# Side-chain changes in a nanobody against a DUF3107 domain-containing protein

The site on this DUF3107 domain-containing protein poses a mixed chemical problem. A helix and a neighbouring strand present acidic side chains, hydrophobic patches and exposed backbone close together. A binder has to cover the greasy parts while compensating any polar group that it cuts off from water.

The target sequence is: MDVKIGVTDSNRELVVSSASQPDEIEALVAKSLEDPKGTLTLVDDKGRRVIVPSARIAYVEIAPSDTRRVGFAVTA

The starting nanobody is: EVQLVESGGGLVQPGGSLTLSCAASGFPVGSYTMAWYRQAPGKKRELVAGIFPSGIAIYMDSVKGRFTISRDNAKNSVYLQMNSLRAEDTAVYYCATSPNRVIFPYEPENMLWGQGTLVTVSS

This is the structural model for those sequences.
Amino acid sequence: MDVKIGVTDSNRELVVSSASQPDEIEALVAKSLEDPKGTLTLVDDKGRRVIVPSARIAYVEIAPSDTRRVGFAVTA
Amino acid sequence: EVQLVESGGGLVQPGGSLTLSCAASGFPVGSYTMAWYRQAPGKKRELVAGIFPSGIAIYMDSVKGRFTISRDNAKNSVYLQMNSLRAEDTAVYYCATSPNRVIFPYEPENMLWGQGTLVTVSS
């Protein structure tokens, strides 16, 4: 699955293709966002480390493995 | 139609407690990241607490240890228990979600919002 990370003061979005389960990623994100002096560290399916300072996280999107759960539009 | 309706705000003394409720319709709260944001007069809207579909909760540093977010899937509702309230907690509190399972610590975009409920902490 893909984890997308927006970084403050940047137009770039980091995309990490992770083999981890969604709830495992949610736990890492929760720890990172609760610790402003920490980091979010994700490892992609090729072993590459992606490290973002917690204070630099603008958003995190965790793409579901089953897309049928993304089922409403805010504007519709 | 999708809708979020907050309730439970009011006037409370410092050190007091309140429980906010957010009733959702049109989607199941257990399938989305649900969050509480707050906005004090003249300030930007800031994240207070969130709860992932897994049930894992996030609390911003300013409220950690004092506030508890919870979810009741049977009632399709999310709650914010606020204890040890302080004057700086005075704000309009908003229930919110994103259809893309996105969490924004600040400056949220493309969110579904409730109408807001006012919490005033004053003696």
């Amino acid at each position: 699955m893909d984890v997308k990370i927006g970084v403050t003061d940047s137009n770039r979005e980091l995309v990490v293709s992770s083999a981890s389960q969604p709830d495992e990623i949610e736990a890492l994100v929760a720890k990172s966002l609760e610790d402003p002096k920490g980091t979010l560290t994700l490892v992609d399916d090729k072993g590459r480390r992606v490290i973002v300072p917690s204070a630099r996280i603008a958003y995190v999107e965790i793409a579901p493995s089953d897309t049928r759960r993304v089922g409403f539009a805010v504007t519709a | 139609e999708v809708q979020l309706v907050e309730s439970g705000g009011g006037l409370v003394q410092p050190g007091g407690s309140l429980t906010l409720s957010c009733a959702a319709s049109g989607f199941p709260v257990g399938s989305y990241t649900m969050a509480w944001y707050r906005q004090a007069p003249g300030k930007k809207r800031e994240l207070v607490a969130g709860i992932f579909p897994s049930g894992i909760a996030i609390y911003m540093d300013s409220v950690k240890g004092r506030f508890t977010i919870s979810r009741d899937n049977a009632k399709n509702s999310v709650y914010l228990q606020m204890n040890s309230l302080r004057a700086e907690d005075t704000a309009v509190y908003y229930c919110a979600t994103s259809p893309n399972r996105v969490i924004f610590p600040y400056e949220p975009e493309n969110m579904l919002w409730g109408q807001g409920t006012l919490v005033t902490v004053s003696s």

All structures and binding effects described here are predicted by computation, and none has been measured. Residues are numbered sequentially along each chain, without an antibody numbering scheme. Target residues are always labelled as such, and all others belong to the nanobody.

In the starting model, the nanobody's second binding loop, CDR2, lies against the target helix, while CDR3 pairs with the target strand through backbone hydrogen bonds. Each step alters the parent sequence, meaning the best design so far, and is judged against it.

Step 1. P28→E + R101→K. P28 in CDR1 has no lasting contact with the target. R101 in CDR3 forms a salt bridge with target E26 and a backbone hydrogen bond with target I62. The pair is predicted to be tolerated, with about the same binding, and the parent sequence stays. E28 makes no contact, K101 only grazes target V60, E61 and I62, and I103 leaves target L33. Lysine keeps the positive charge, which may soften the loss of arginine's specific bonds.

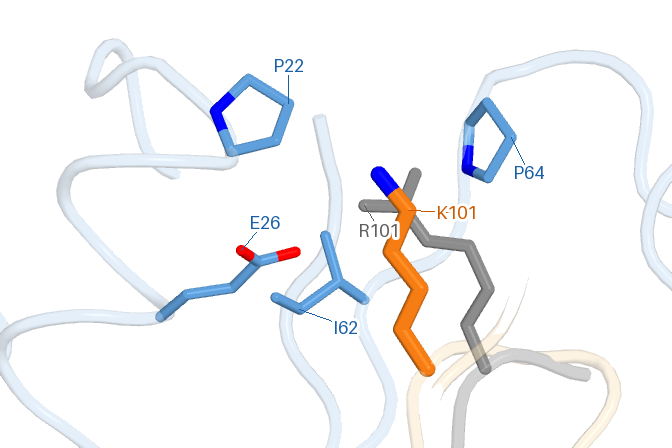
R101→K near target P22, E26, I62 and P64, with the old side chain in gray, the new one in orange and target residues in blue. Dashes in these pictures mark polar contacts in a single prediction; the text counts only contacts that most of the models share.

Step 2. F52→K + F104→V. F52 in CDR2 rests on target E26, V29 and A30, and F104 in CDR3 lies against target Y59. The variant is expected to be a far weaker binder and is set aside. It has no reliably modelled position on the target, so its contacts cannot be read. Removing two aromatic rings probably costs packing on both helix and strand, though their shares cannot be separated.

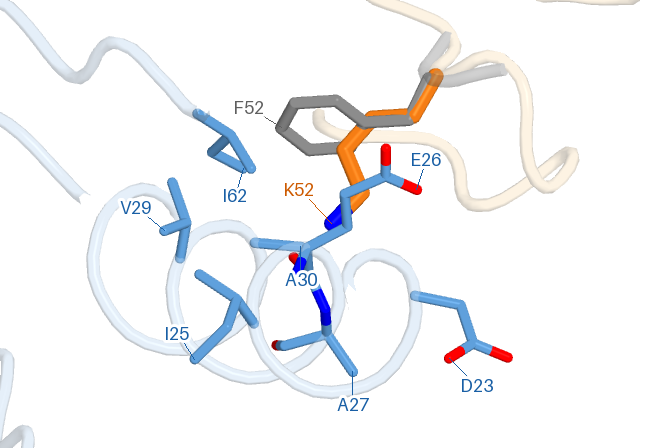
F52→K, overlaid on the parent's pose, among target residues including E26, V29 and A30.

Step 3. I56→Y + V102→N. I56 in CDR2 touches target E26 and A27, while V102 in CDR3 sits against target E61. The predicted effect is strongly negative, and neither change is kept. No dependable complex emerges. Tyrosine may be too bulky beside the helix, or asparagine may support the strand pairing less well than valine, whose branched side chain favors an extended backbone.

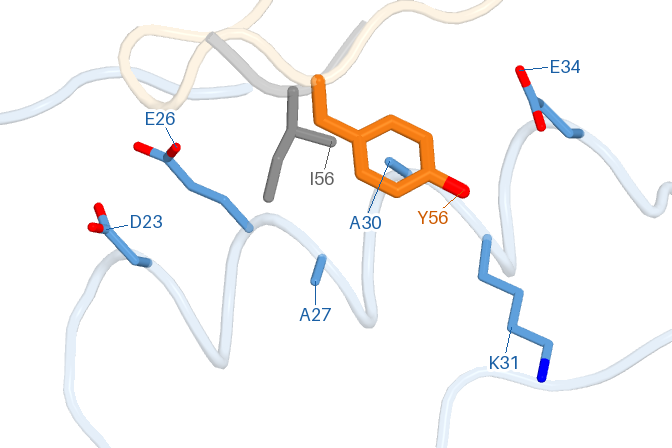
I56→Y beside the target helix, including D23, E26, A27 and A30.

Step 4. N100→R. The neutral N100 in CDR3 leans on target E61. This variant is predicted to bind better and becomes the parent sequence. R100 preserves that packing and adds a salt bridge to the same glutamate. Because the change comes alone, the gain belongs to arginine, most likely because its long, positively charged side chain complements the carboxylate.

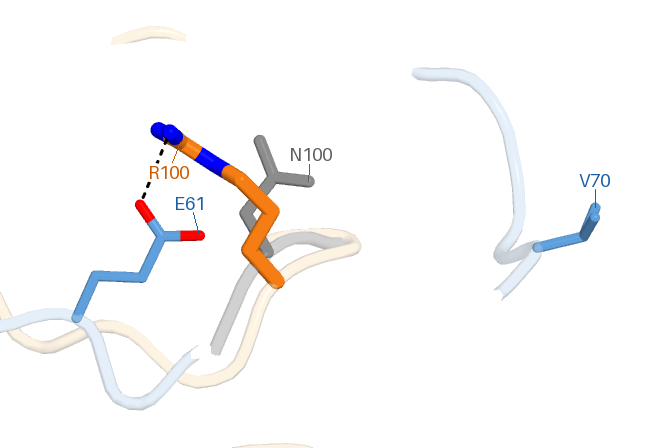
N100→R with target E61 and V70.

Step 5. Y106→L + N110→L. Both positions are in CDR3, where Y106 brushes target A55 and I57 and N110 has no regular partner. The changes are predicted to be damaging and are dropped. L106 holds no contact, and L110 only skims target Y59. I103 gains packing against target V29 and V60, but R100 loses its packing against target E61, and F52 trades target V29 for A30. The loop may be settling into a less favorable shape.

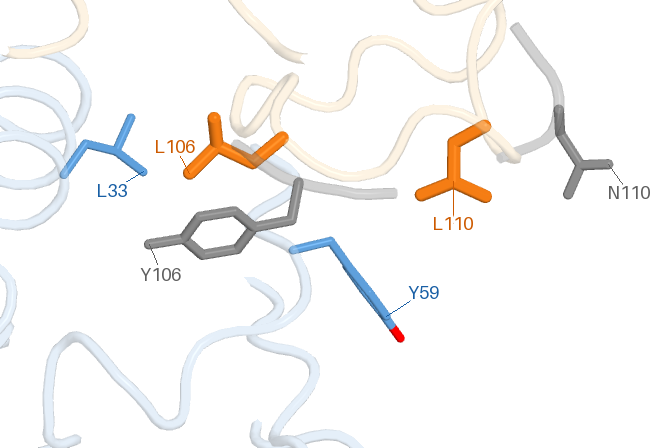
Y106→L + N110→L near target L33 and Y59, with the parent overlaid on the variant's pose.

Step 6. M111→Q. M111 lies near the end of CDR3 and does not engage the target. The variant is predicted to bind worse, so methionine stays. Q111 does not engage it either, and the only new contact is packing between framework K64 and target E34. The contacts do not explain the result, though methionine might support the loop from within the nanobody.

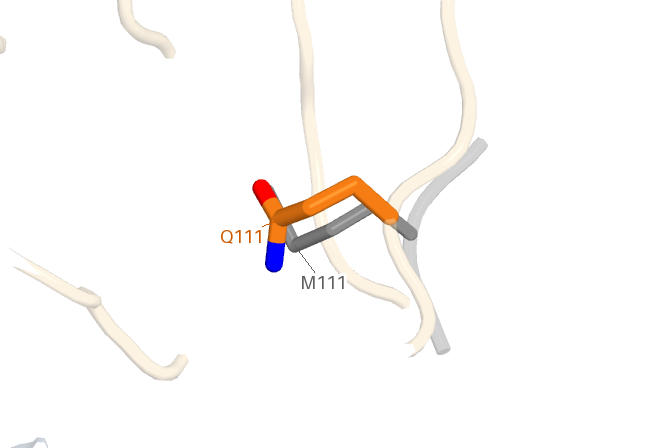
M111→Q, with no target residue near enough to be drawn.

Step 7. F27→I + P99→V. In the parent's model, neither F27 in CDR1 nor P99 in CDR3 keeps a contact with the target. The predicted effect is negative, and the parent sequence is retained. The new residues also lack partners, yet F104 moves from target Y59 to L33, P105 leaves target L33, and F52 shifts from target V29 to A30. Proline restricts the backbone, so its loss could loosen CDR3, although the change at position 27 may also contribute.

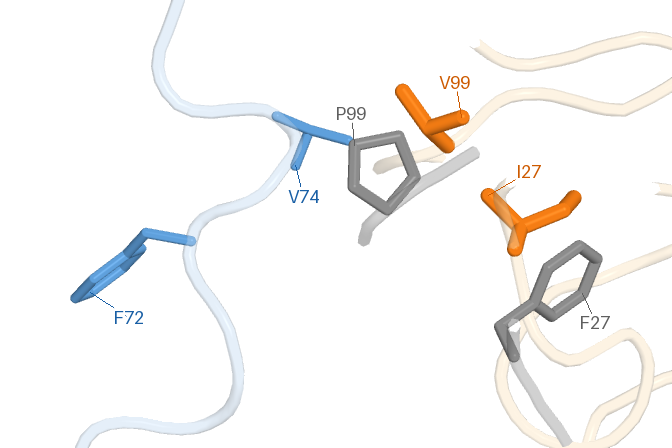
F27→I + P99→V with target F72 and V74.

Step 8. Y106→W + N110→Y. Y106 makes only glancing contact with target A55 and I57, and N110 makes none that persists. The result is expected to be a weaker binder and is not carried forward. W106 settles against target A58, while Y110 finds no partner. Elsewhere, F104 gains target L33, F52 exchanges target V29 for A30, and the nanobody's Y59 loses its backbone hydrogen bond to target E34. The added packing apparently fails to repay the disturbance along the helix.

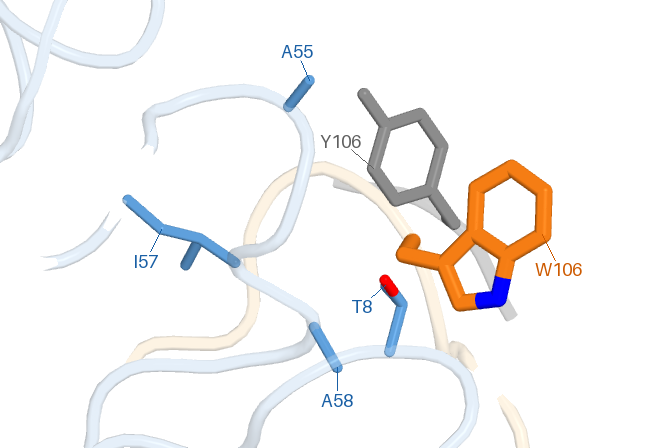
Y106→W with target T8, A55, I57 and A58.

Step 9. F52→R + S54→I. F52 covers target E26 and V29. Its CDR2 neighbour S54 touches target D23 and hydrogen bonds to target E26 through both backbone and side chain. The pair is predicted to be severely damaging and is discarded. The modelled placement is too uncertain to interpret. Any attraction between arginine and the acidic helix seems insufficient to offset replacing both a ring and a small hydrogen-bonding residue.

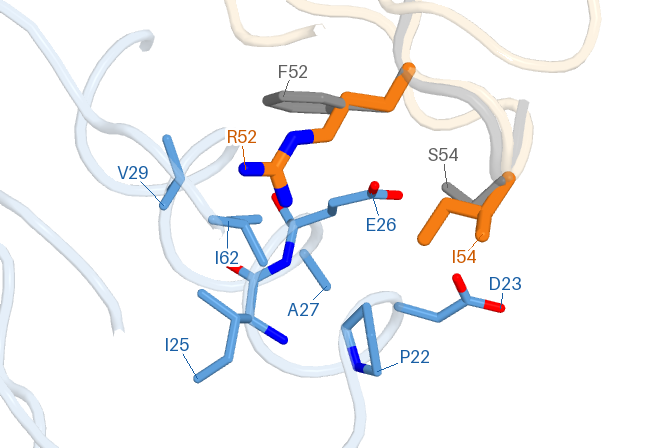
F52→R + S54→I, overlaid on the parent's pose, near target residues including D23, E26 and V29.

Step 10. S54→N + I103→M. S54 bonds to target E26 beside target D23, and I103 in CDR3 pairs its backbone with that of target V60. This variant is predicted to bind far worse, leaving the parent sequence in place. It yields no trustworthy binding geometry. Asparagine may crowd the helix, methionine may hold the extended backbone less well than isoleucine, or both may apply.

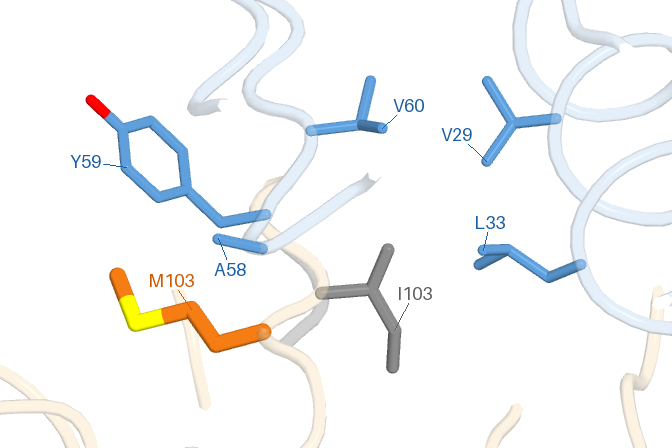
I103→M, overlaid on the parent's pose, with target V29, L33, A58, Y59 and V60.

Step 11. Y32→W + Y106→W. Y32 in CDR1 has no stable contact in the current parent, and Y106 just reaches target A55 and I57. The predicted effect is negative, so both tyrosines remain. W32 gains no partner, whereas W106 spreads over target L33, I57 and A58. However, I58 loses target L33, F52 moves from target V29 to A30, and the nanobody's Y59 again loses its bond to target E34. The resemblance to step 8 suggests that tryptophan here makes its contacts at the expense of CDR2, although it is not tested alone.

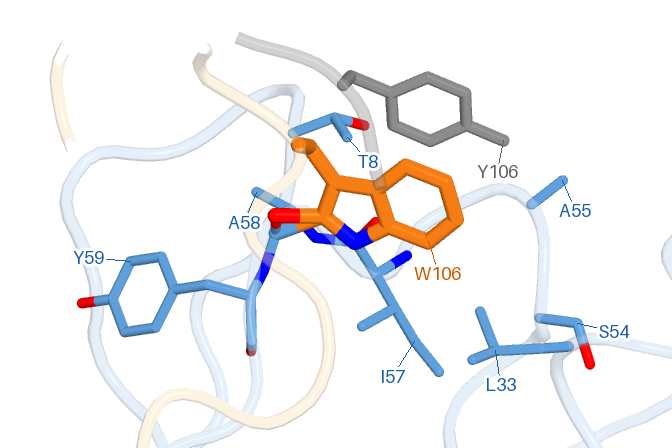
Y106→W among target residues including L33, A55, I57 and A58.

Step 12. F27→R + I58→L. F27 has no target partner, while I58 in CDR2 lies on target A30 and L33. Together the changes are predicted to be advantageous, and both join R100 in the parent sequence. R27 makes no lasting contact. L58 rests on target A30 and E34, and K64 adds packing against that glutamate. Leucine branches farther from the backbone than isoleucine and may fit the helix better, but this step cannot divide the credit.

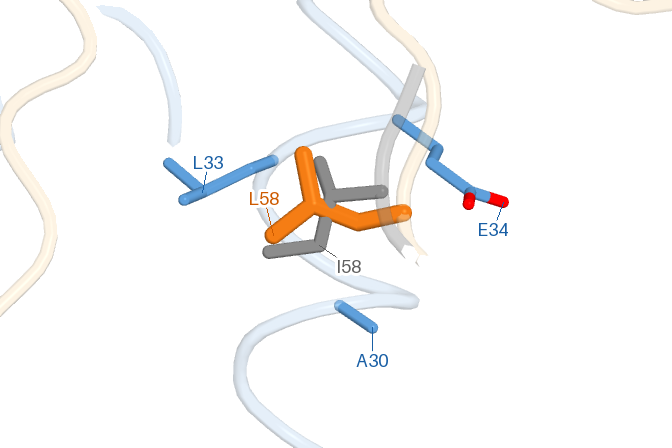
I58→L with target A30, L33 and E34.

Step 13. F52→Y + F104→P. In this parent, F52 contacts target E26 and F104 contacts target Y59. The variant is expected to be a much weaker binder and is rejected. Its position on the target cannot be modelled with confidence. Proline removes an aromatic ring and constrains the backbone next to the strand pairing, while tyrosine adds a hydroxyl that may be costly to bury. Either could be responsible.

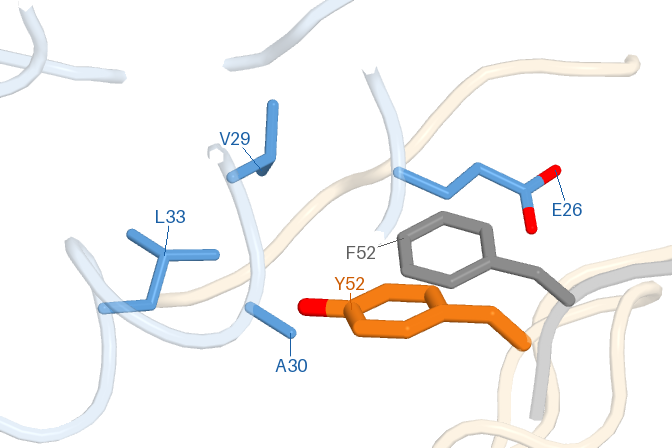
F52→Y with target E26, V29, A30 and L33.

Step 14. R101→V. R101 forms a salt bridge with target E26, and it meets target I62 through both packing and a backbone hydrogen bond. The change is predicted to be damaging, and arginine stays. V101 keeps both links to target I62, but the salt bridge disappears and the nanobody shifts. M60 gains target L33, while D61, K64 and V102 lose packing against target P36, E34 and Y59, respectively. Since lysine is tolerated in step 1 without that bridge, a long, positive side chain may matter more than the particular bond.

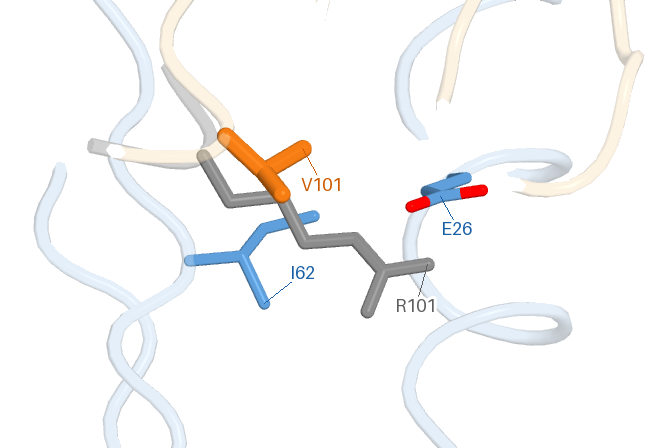
R101→V near target E26 and I62, with the parent overlaid on the variant's pose.

Step 15. S54→I. Serine sits against target D23 and hydrogen bonds to target E26. The predicted effect of this single change is strongly negative, and it is not kept. No reliable pose is found. Isoleucine probably pushes nonpolar bulk between two acidic residues while removing the hydroxyl that bonds to one of them. This change could by itself account for the result of step 9.

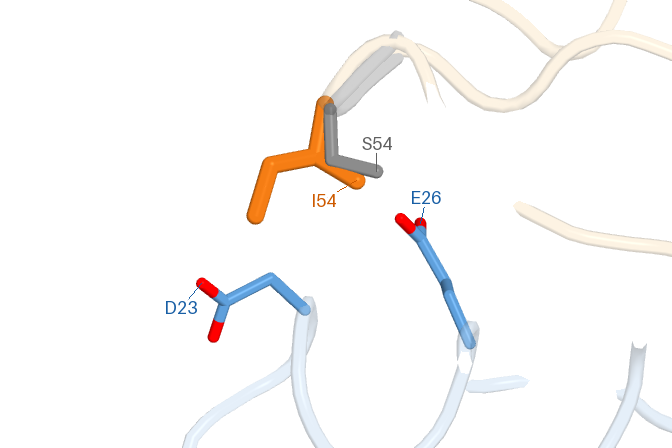
S54→I, overlaid on the parent's pose, with target D23 and E26.

Step 16. L58→I. L58 touches target A30 and E34, and the change restores the starting residue while leaving R27 in place. The variant is predicted to bind far worse, so leucine is retained. I58 reaches only target A30. K64 loses its salt bridge with target E34, D61 leaves target P36, and I103 leaves target L33. This isolates the value of leucine and suggests that it drives the gain in step 12, perhaps by letting the nearby framework sit properly against the target.

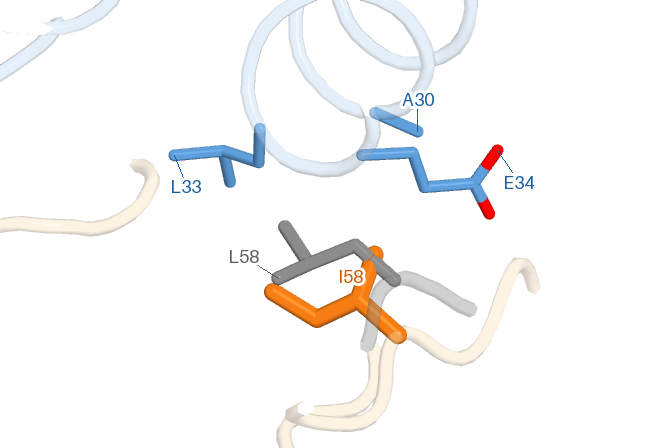
L58→I with target A30, L33 and E34.

Step 17. S54→N. The serine that contacts target D23 and bonds to target E26 is now exchanged for asparagine alone. This is predicted to be highly damaging, and the parent sequence stands. N54 nevertheless touches both target residues and hydrogen bonds to target E26 and the backbone of target D23. F52 gains target A30, while D61 and P105 lose target P36 and A58, respectively. The local contacts do not explain so large a loss. Taken with step 15, it suggests that small size matters here, even when the replacement is polar.

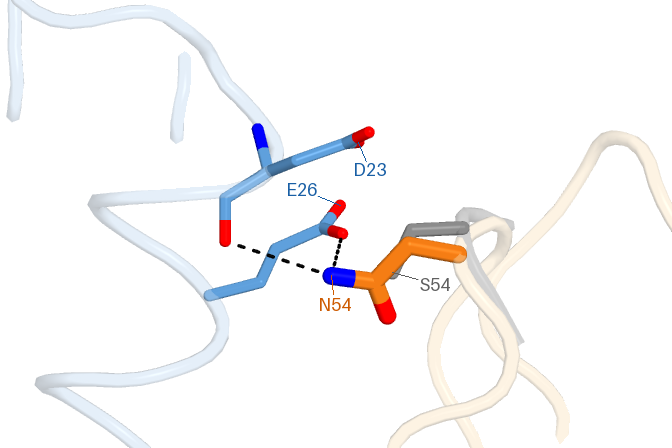
S54→N with target D23 and E26.

Step 18. A57→L + F104→Y. A57 in CDR2 lightly brushes target A30 and E34, and F104 lies against target Y59. The variant is expected to be a stronger binder and becomes the parent sequence. L57 only grazes target A30, and Y104 keeps the contact with target Y59. Target L33 is now covered by L58 instead of I103. Tyrosine preserves the ring while adding a polar tip, and leucine may adjust how CDR2 sits, but neither change is isolated and the contacts offer no clear cause.

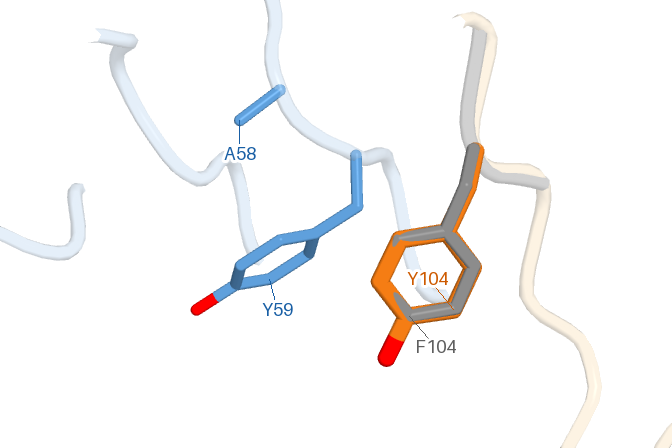
F104→Y with target A58 and Y59.

The best design is the product of step 18. It carries F27→R + A57→L + I58→L + N100→R + F104→Y, is predicted to bind far better than the starting nanobody, and has a confidently modelled interface.

Its sequence is: EVQLVESGGGLVQPGGSLTLSCAASGRPVGSYTMAWYRQAPGKKRELVAGIFPSGILLYMDSVKGRFTISRDNAKNSVYLQMNSLRAEDTAVYYCATSPRRVIYPYEPENMLWGQGTLVTVSS

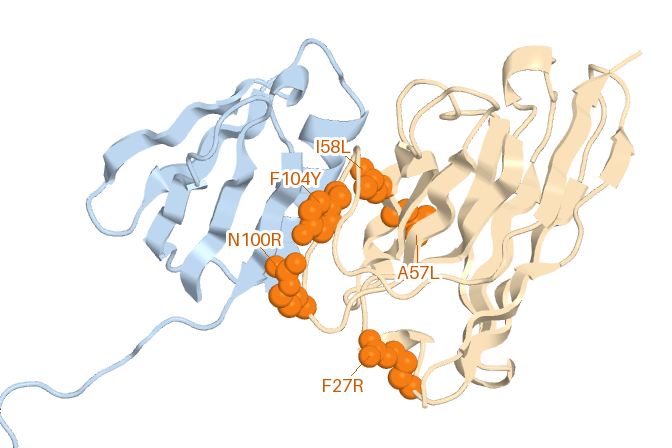
The whole final complex, with the target in pale blue, the nanobody in pale orange and the side chains that differ from the start as orange spheres.

Along the target helix, the predictions favor a close fit of shape from CDR2. Position 54 does best with the small, hydrogen-bonding serine beside target D23 and E26, and position 58 with leucine rather than isoleucine over target A30 and L33. F52 and I56 supply further packing and appear worth keeping, although they are only replaced in paired changes. The framework extends this surface, with K64 forming a salt bridge to target E34 and D61 resting on target P36.

Along the target strand, the predictions favor a CDR3 that combines positive charge with backbone pairing. Arginine at 100 meets target E61, and a long, positive residue at 101 lies near target E26. The backbones of R101 and I103 bond to target I62 and V60. V102 and an aromatic ring at 104 cover target Y59, while P105 covers target L33.

The predictions disfavor larger residues at 54, valine at 101, and the combinations that remove the ring at 104 or place tryptophan at 106. They also argue for caution at loop positions such as 111, which can matter without touching the target. Overall, they favor a binder that answers the target's glutamates with well-placed positive charges while preserving both the snug fit on the helix and the pairing with the strand.